# Shaping a minibinder for Coenzyme PQQ synthesis D

A cysteine, set on a strand among hydrophobic and aromatic neighbours, marks the binding site on our target, Coenzyme PQQ synthesis D from Gloeothece. Acidic loops and a helical surface complete the site. All structures and binding effects here are inferred by computation, not measured.

Target sequence: MLFKFRSDIKLYKFEDLGIVLDETKETCYILNQTATWLLSMMSEFVTLEDLSTLAKQKYQTETKDNIFFEIQEIMRYLSERNIIEVKFCGD

Starting 76-residue minibinder: QRRLSPEEREELERIALERVREIRENLPPEVFEPRRSIWAFDRAGELLEVYIGSSEVSPEEKEEAMRRFRERLRRQ

Structure prediction before any mutation:
């Protein structure tokens, strides 16, 4: 599966947080630092493996398993609310 | 679907920034963990949902924290 931030939604960075405005739902999302970073890494279609690799480089700590689990939870959240596009890799 | 006017977008942005400040000022760091919570608000500034990661916050602690936060918003 490939993931990308929807090009018609705006991401505003404010200090260590992100604000996503979804005009069609008239909803704003206040994103934590990790979710904000993830969205900024999804300007092009990427895999979870790509994001996991980038996260390991950014969070060079002994808690790498925790960050991978957190990424999966955040990606599920964003996908379920259509903040990111999901593309299935077909043959 | 309907897009917001520039004025409506500015209002939504203002609400979002105000809510960021309120979250930081009124919730303990354990509930507002920088890597674990995502918050959604409507155009009227009402809380639609909060996502808190599945780690160490029990459903009961999450519900109590959310109840206190919503109560604080109504007082303002």
């Amino acid at each position: 599966m490939l993931f990308k931030f929807r090009s018609d939604i705006k991401l505003y960075k404010f200090e260590d947080l992100g604000i996503v405005l979804d005009e069609t739902k008239e909803t704003c999302y206040i994103l934590n630092q990790t979710a904000t970073w993830l969205l900024s890494m999804m300007s092009e279609f990427v895999t979870l493996e790509d994001l996991s690799t980038l996260a390991k480089q950014k969070y060079q700590t002994e808690t790498k398993d925790n960050i991978f689990f957190e990424i999966q939870e955040i990606m599920r959240y964003l996908s379920e609310r259509n903040i990111i596009e999901v593309k299935f890799c077909g043959d | 679907q309907r897009r917001l006017s520039p004025e409506e977008r500015e209002e939504l942005e203002r609400i979002a920034l105000e809510r960021v400040r309120e979250i930081r000022e009124n919730l303990p760091p354990e509930v507002f963990e920088p890597r674990r919570s995502i918050w959604a608000f409507d155009r009227a500034g009402e809380l639609l949902e909060v996502y808190i990661g599945s780690s160490e916050v029990s459903p009961e602690e999450k519900e109590e924290a959310m109840r206190r936060f919503r109560e604080r918003l109504r007082r303002q």

The binder's first helix lies across the target's strands, its first strand pairs with target C28 and I30, and its second strand meets the helix bearing target Y77. Each round makes substitutions in the best binder so far, called the reference, and is judged against it.

## 1. What does R2Y+I38F do?

Prediction: Computed binding goes down. Binder loop position 2 gives up its salt bridge with target E26. On the first strand, phenylalanine 38 keeps target L31 and Y77 and reaches N32, A35 and I74, but binder E49 loses target Y77. Either the lost charge or the added bulk could be responsible. The starting design remains the reference.

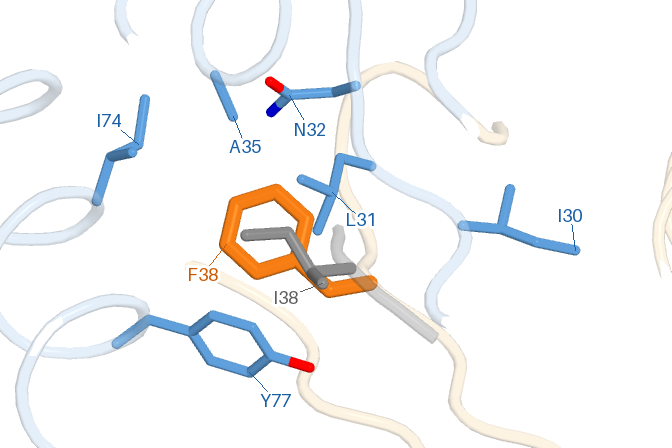
I38F with target L31, N32, A35, I74 and Y77, showing the old side chain in gray, the new in orange and target residues in blue. These views use one predicted model apiece and draw its polar contacts as dashes; a bond that most other predictions lack is treated as absent in the text.

## 2. How does L48F+Y51M fare?

Prediction: The pair is expected to be severely damaging and is dropped. On the reference's second strand, L48 only grazes target T27, while Y51 hydrogen-bonds to target E73 and rests against Y77. Methionine lacks tyrosine's ring and hydroxyl, a plausible cost, but the variant cannot be placed reliably and neither substitution is isolated.

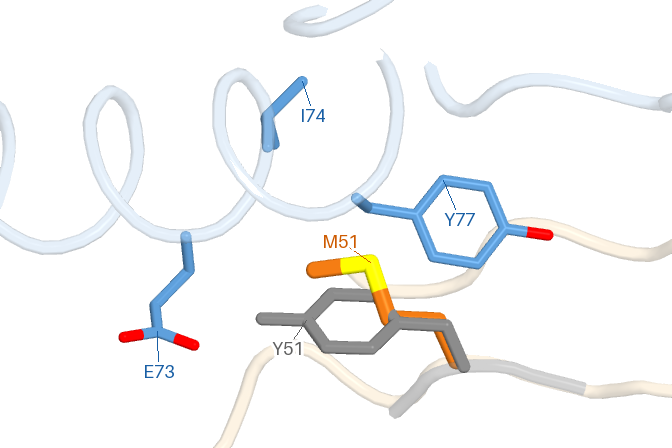
Y51M with target E73, I74 and Y77.

## 3. What follows from S37G?

Prediction: It is predicted to be harmless, with no clear gain. Binder S37, on the first strand, skims target I30, L31 and N32. Glycine forms a backbone hydrogen bond with that N32, and binder I38 gains target A35. Glycine's flexibility may offset these additions. The reference keeps serine.

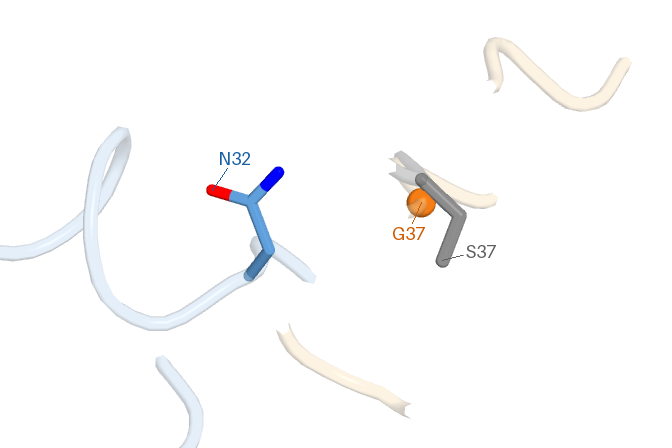
S37G beside target N32.

## 4. What happens with W39L?

Prediction: Computed binding goes down sharply, so tryptophan stays. Binder W39, on the first strand, pairs with target I30 through its backbone. Leucine could make the same bond, so the contacts do not explain why the variant has no dependable bound arrangement. The large ring may support the binder's own fold.

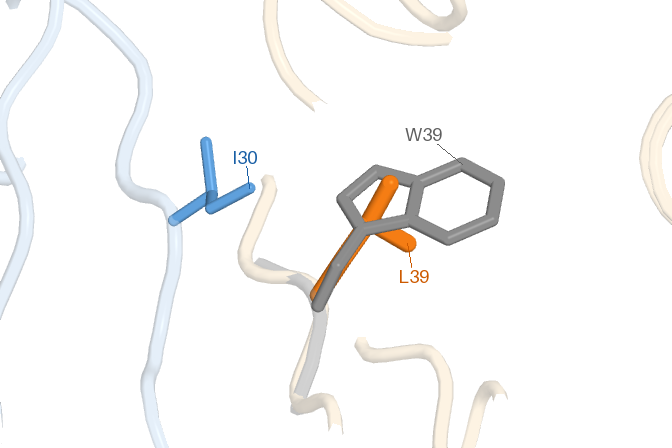
W39L beside target I30.

## 5. What is the effect of L4A+L12I?

Prediction: The pair is predicted to be harmful and is set aside. Alanine at binder loop position 4 retains target E23 but loses E26. In the first helix, leucine 12 covers target L21, T27 and C28, whereas isoleucine reaches only L21. Binder A16 and F41 also lose target C28, suggesting looser packing around the cysteine.

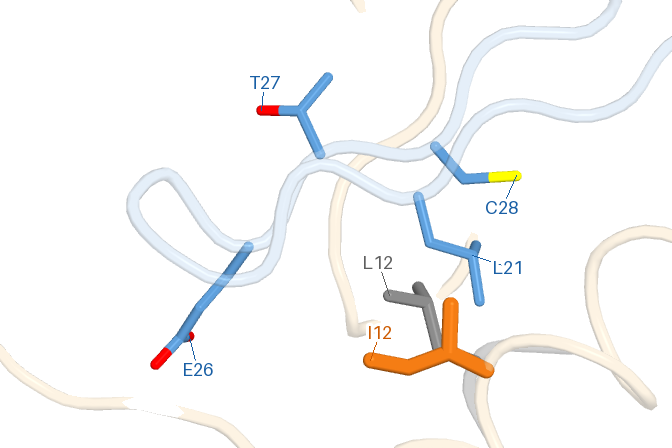
L12I with target L21, E26, T27 and C28.

## 6. How does R9M+L48F compare?

Prediction: Computed binding goes far down, and neither substitution is kept. Binder R9, in the first helix, forms a salt bridge with target E23 that neutral methionine cannot make. No trustworthy complex emerges. L48F, replacing a leucine that hardly meets target T27, also appears in round 2 and could contribute to both results.

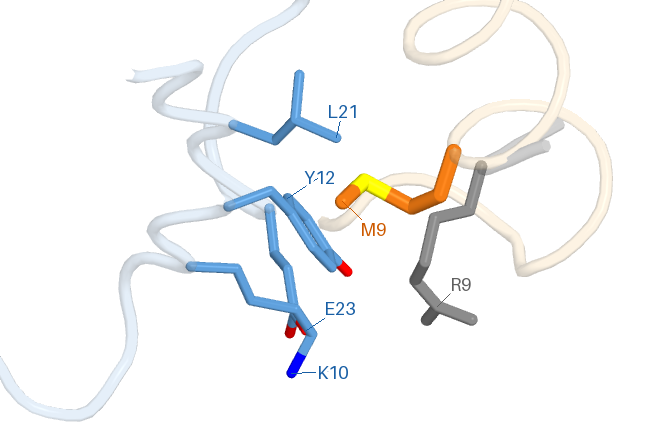
R9M with target K10, Y12, L21 and E23.

## 7. What comes of I23V+G53A?

Prediction: The combination is expected to be damaging, leaving the reference unchanged. Binder helix position 23 only brushes target I30 with either side chain. In a binder loop, G53 scarcely meets target E73, while alanine settles against E70 and I74. These added contacts do not account for the decline.

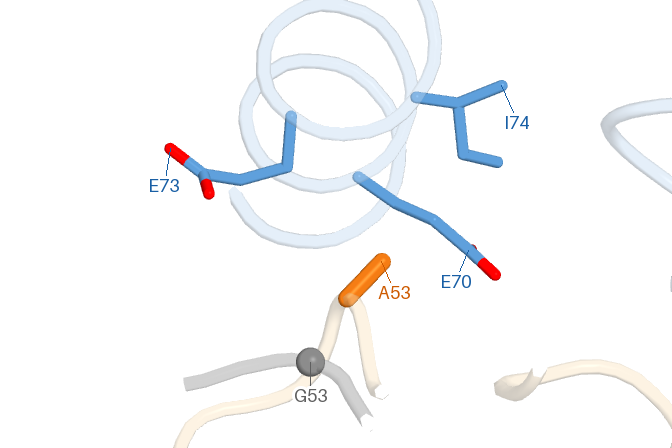
G53A with target E70, E73 and I74.

## 8. What does L17E do?

Prediction: Computed binding goes up, and this variant becomes the reference. In the binder's first helix, leucine 17 lies against target F14 and I19. Glutamate keeps F14 and hydrogen-bonds to target Y12, taking over from binder E13. Binder R21 gains target F14 and a salt bridge with E15, while binder R24 loses its bridge to target D16 and bonds to the E15 backbone. A long polar side chain may let the helix sit more favorably.

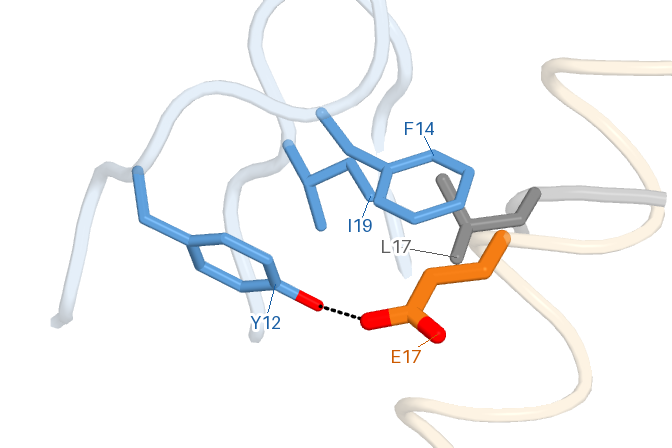
L17E with target Y12, F14 and I19.

## 9. How does E17K fare?

Prediction: The charge reversal is predicted to be tolerated, with computed binding about level. Lysine still leans on target F14 but lacks the hydrogen bond to Y12, suggesting that neither that bond nor the negative charge is essential at this helix position. The reference keeps E17.

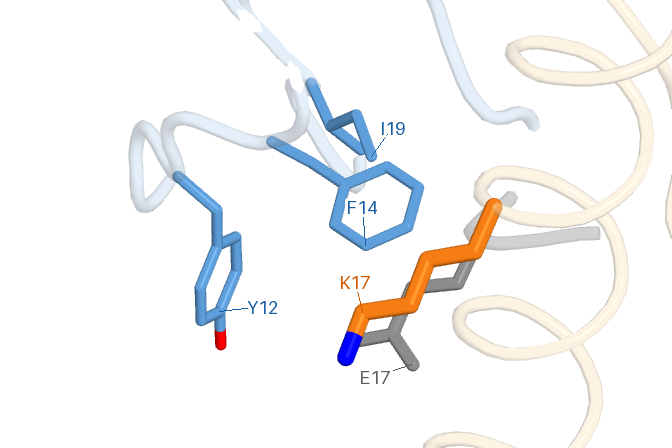
E17K with target Y12, F14 and I19.

## 10. What happens with I23K+F32W?

Prediction: Computed binding goes down, and the pair is discarded. In the current reference, helix residue I23 sits against target I30, while loop residue F32 touches target L17 and N32 and bonds to the latter through its backbone. Lysine makes only glancing contact, and tryptophan finds no lasting partner. A charge beside hydrophobic residues or an oversized ring could each be the cause.

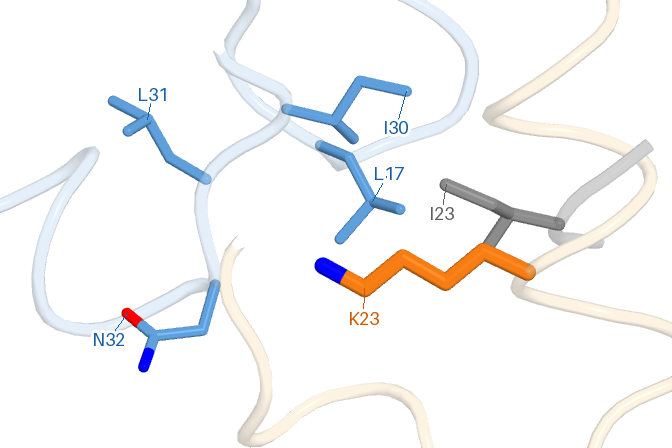
I23K with target L17, I30, L31 and N32.

## 11. What follows from R19A+Y51L?

Prediction: The pair is predicted to be very harmful, so the reference stands. Binder R19, in the first helix, barely reaches target I30. Binder Y51 lies against target E73, I74 and Y77, hydrogen-bonding to E73 and the I74 backbone. Leucine has no hydroxyl for such bonds, but the variant's placement is uncertain and R19A may share the blame.

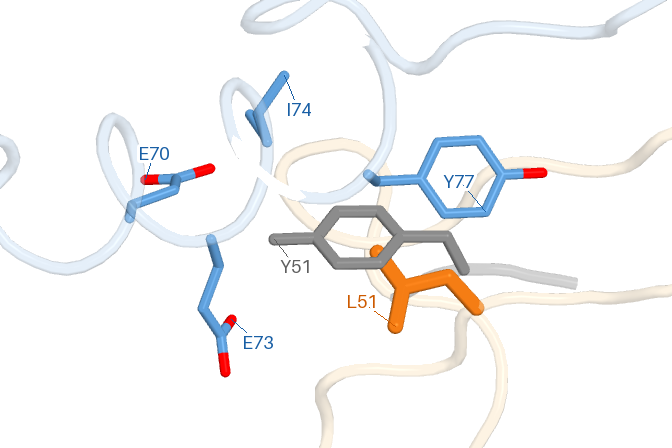
Y51L with target E70, E73, I74 and Y77.

## 12. What is the effect of R24W+R36A?

Prediction: The pair is predicted to be advantageous and joins the reference. Tryptophan at binder helix position 24 preserves arginine's contact with target L17 and its hydrogen bond to the E15 backbone. Alanine at binder loop position 36 keeps target A35 but gives up T34, I74 and a salt bridge with E70. Meanwhile, binder E33 gains hydrogen bonds to target N32, T34 and the Q33 backbone. The loop may fit better, though neither substitution can be credited alone.

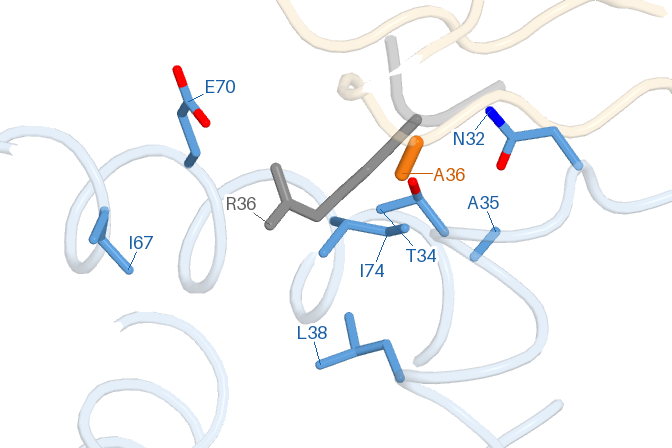
R36A with target N32, T34, A35, E70 and I74.

## 13. How does A16E+E49Y compare?

Prediction: Computed binding goes down steeply, and neither substitution is retained. Binder A16, in the first helix, nestles against target I19 and C28. Glutamate meets target L21 instead, and binder L12 loses target L21, E26 and T27. On the second strand, tyrosine 49 touches target R81 but forfeits glutamate's salt bridge to it and hydrogen bond to Y77. Crowding and lost charge pairing are both plausible causes.

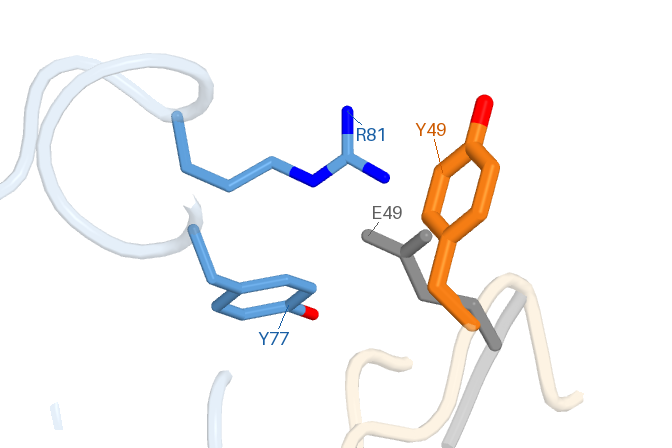
E49Y with target Y77 and R81.

## 14. What comes of L12F+E13R?

Prediction: These first-helix substitutions are expected to be helpful, and both are carried forward. Phenylalanine 12 covers the same target residues as leucine: L21, E26, T27 and C28. Arginine 13 keeps target L21 and adds Y12, while binder L4 loses target E26. The ring may fill its space more fully, and a positive charge may suit this acidic neighbourhood, but their contributions are not separated.

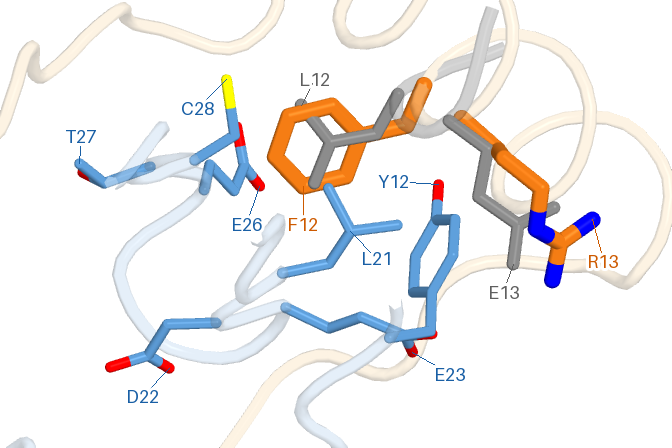
L12F+E13R with target Y12, L21, E26, T27 and C28.

## 15. What does E17Q+F41V do?

Prediction: The pair is predicted to be highly damaging and is left behind. Glutamine 17 keeps target F14 but loses the bond to Y12. On the first strand, valine 41 retains phenylalanine's backbone pairing with target C28 and its packing against C28 and I30. Binder W24 and E33 also lose some contacts. Since round 9 tolerates losing the Y12 bond, the smaller side chain at 41 is the likelier cause, though it is not tested alone.

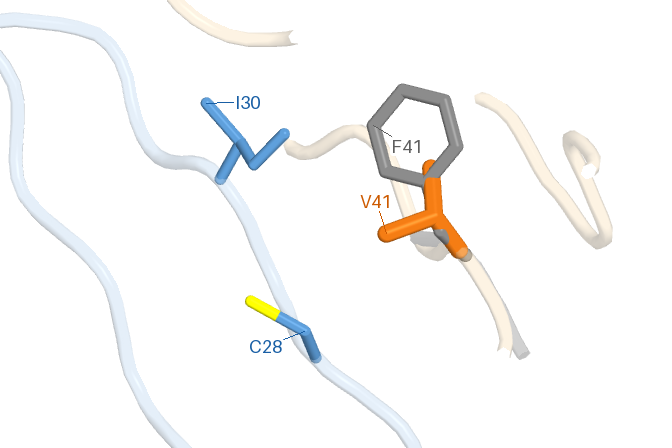
F41V with target C28 and I30.

## 16. How does E17K+Y51I fare?

Prediction: Computed binding goes down, and the reference holds. Lysine 17 again keeps target F14 without bonding to Y12. Isoleucine 51 retains target Y77 but loses tyrosine's packing against I74 and its hydrogen bond to that residue's backbone. Because E17K alone is tolerated in an earlier reference, suspicion falls mainly on Y51I.

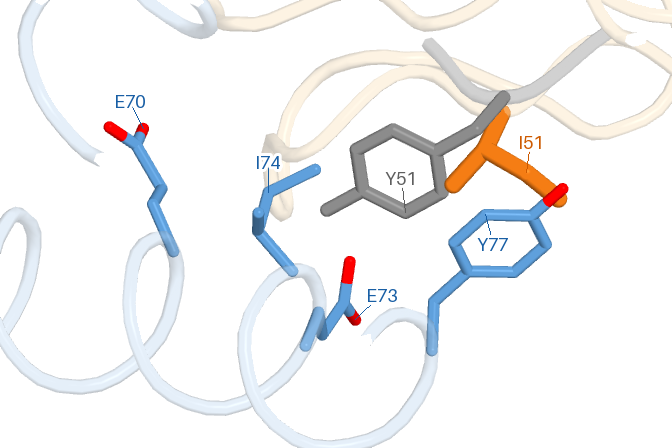
Y51I with target E70, E73, I74 and Y77.

## 17. What happens with R21K?

Prediction: Computed binding is essentially unchanged. Binder R21, in the first helix, rests on target F14 and forms a salt bridge with E15. Lysine touches both without the bridge, so a long, positive side chain may be enough. Arginine stays in the reference.

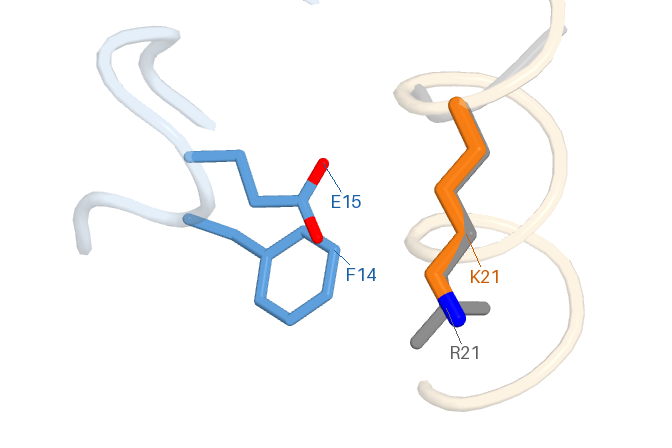
R21K with target F14 and E15.

## 18. What follows from D42E?

Prediction: The substitution is expected to be severely harmful and is not adopted. Binder D42, on the first strand, makes only marginal contact with target E26, and the glutamate variant yields no convincing complex. The contacts leave this unexplained, although the shorter aspartate may help shape the adjoining binder loop.

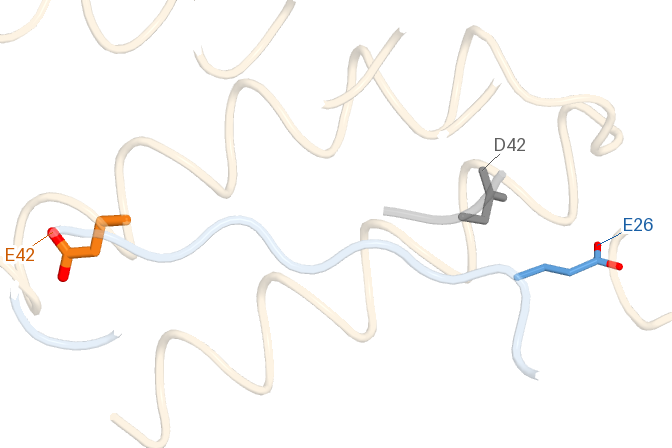
D42E beside target E26, with the variant laid onto the reference's pose.

## The resulting design

The overall best design comes from round 14 and carries L12F+E13R+L17E+R24W+R36A. Its computed binding is far better than the starting design's, and its interface is predicted with confidence.

Final sequence: QRRLSPEEREEFRRIAEERVREIWENLPPEVFEPRASIWAFDRAGELLEVYIGSSEVSPEEKEEAMRRFRERLRRQ

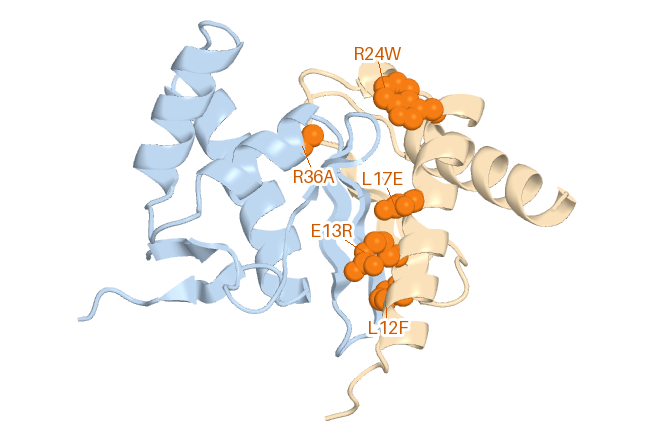
The whole final complex, with the target in pale blue, the binder in pale orange and side chains that differ from the start as orange spheres.

## What this target wants from a binder

The predictions favor a binder whose backbone at positions 37, 39, 41 and 43 pairs with target N32, I30, C28 and E26. Around the target's cysteine, they favor hydrophobic cover, with large rings at binder positions 12 and 41 and a small alanine at 16. Long polar side chains at binder positions 17 and 21 suit target F14 and its neighbours, with either charge accepted at 17. Binder R13 is favored together with F12, and W24 together with a small residue at 36.

Against the helix bearing target Y77, the modelled preference is for isoleucine at binder position 38, glutamate at 49 to pair with target R81, and tyrosine at 51 to supply a ring and a hydroxyl. Binder R9 and R43 complement the acidic target residues E23 and E26.

The clearest substitutions to avoid are W39L and D42E, each predicted to be very damaging alone despite little side-chain contact with the target. Paired substitutions argue, less directly, against charges at binder positions 16 and 23, shrinking F41, removing the charges of R9 or E49, and replacing Y51 with an aliphatic residue.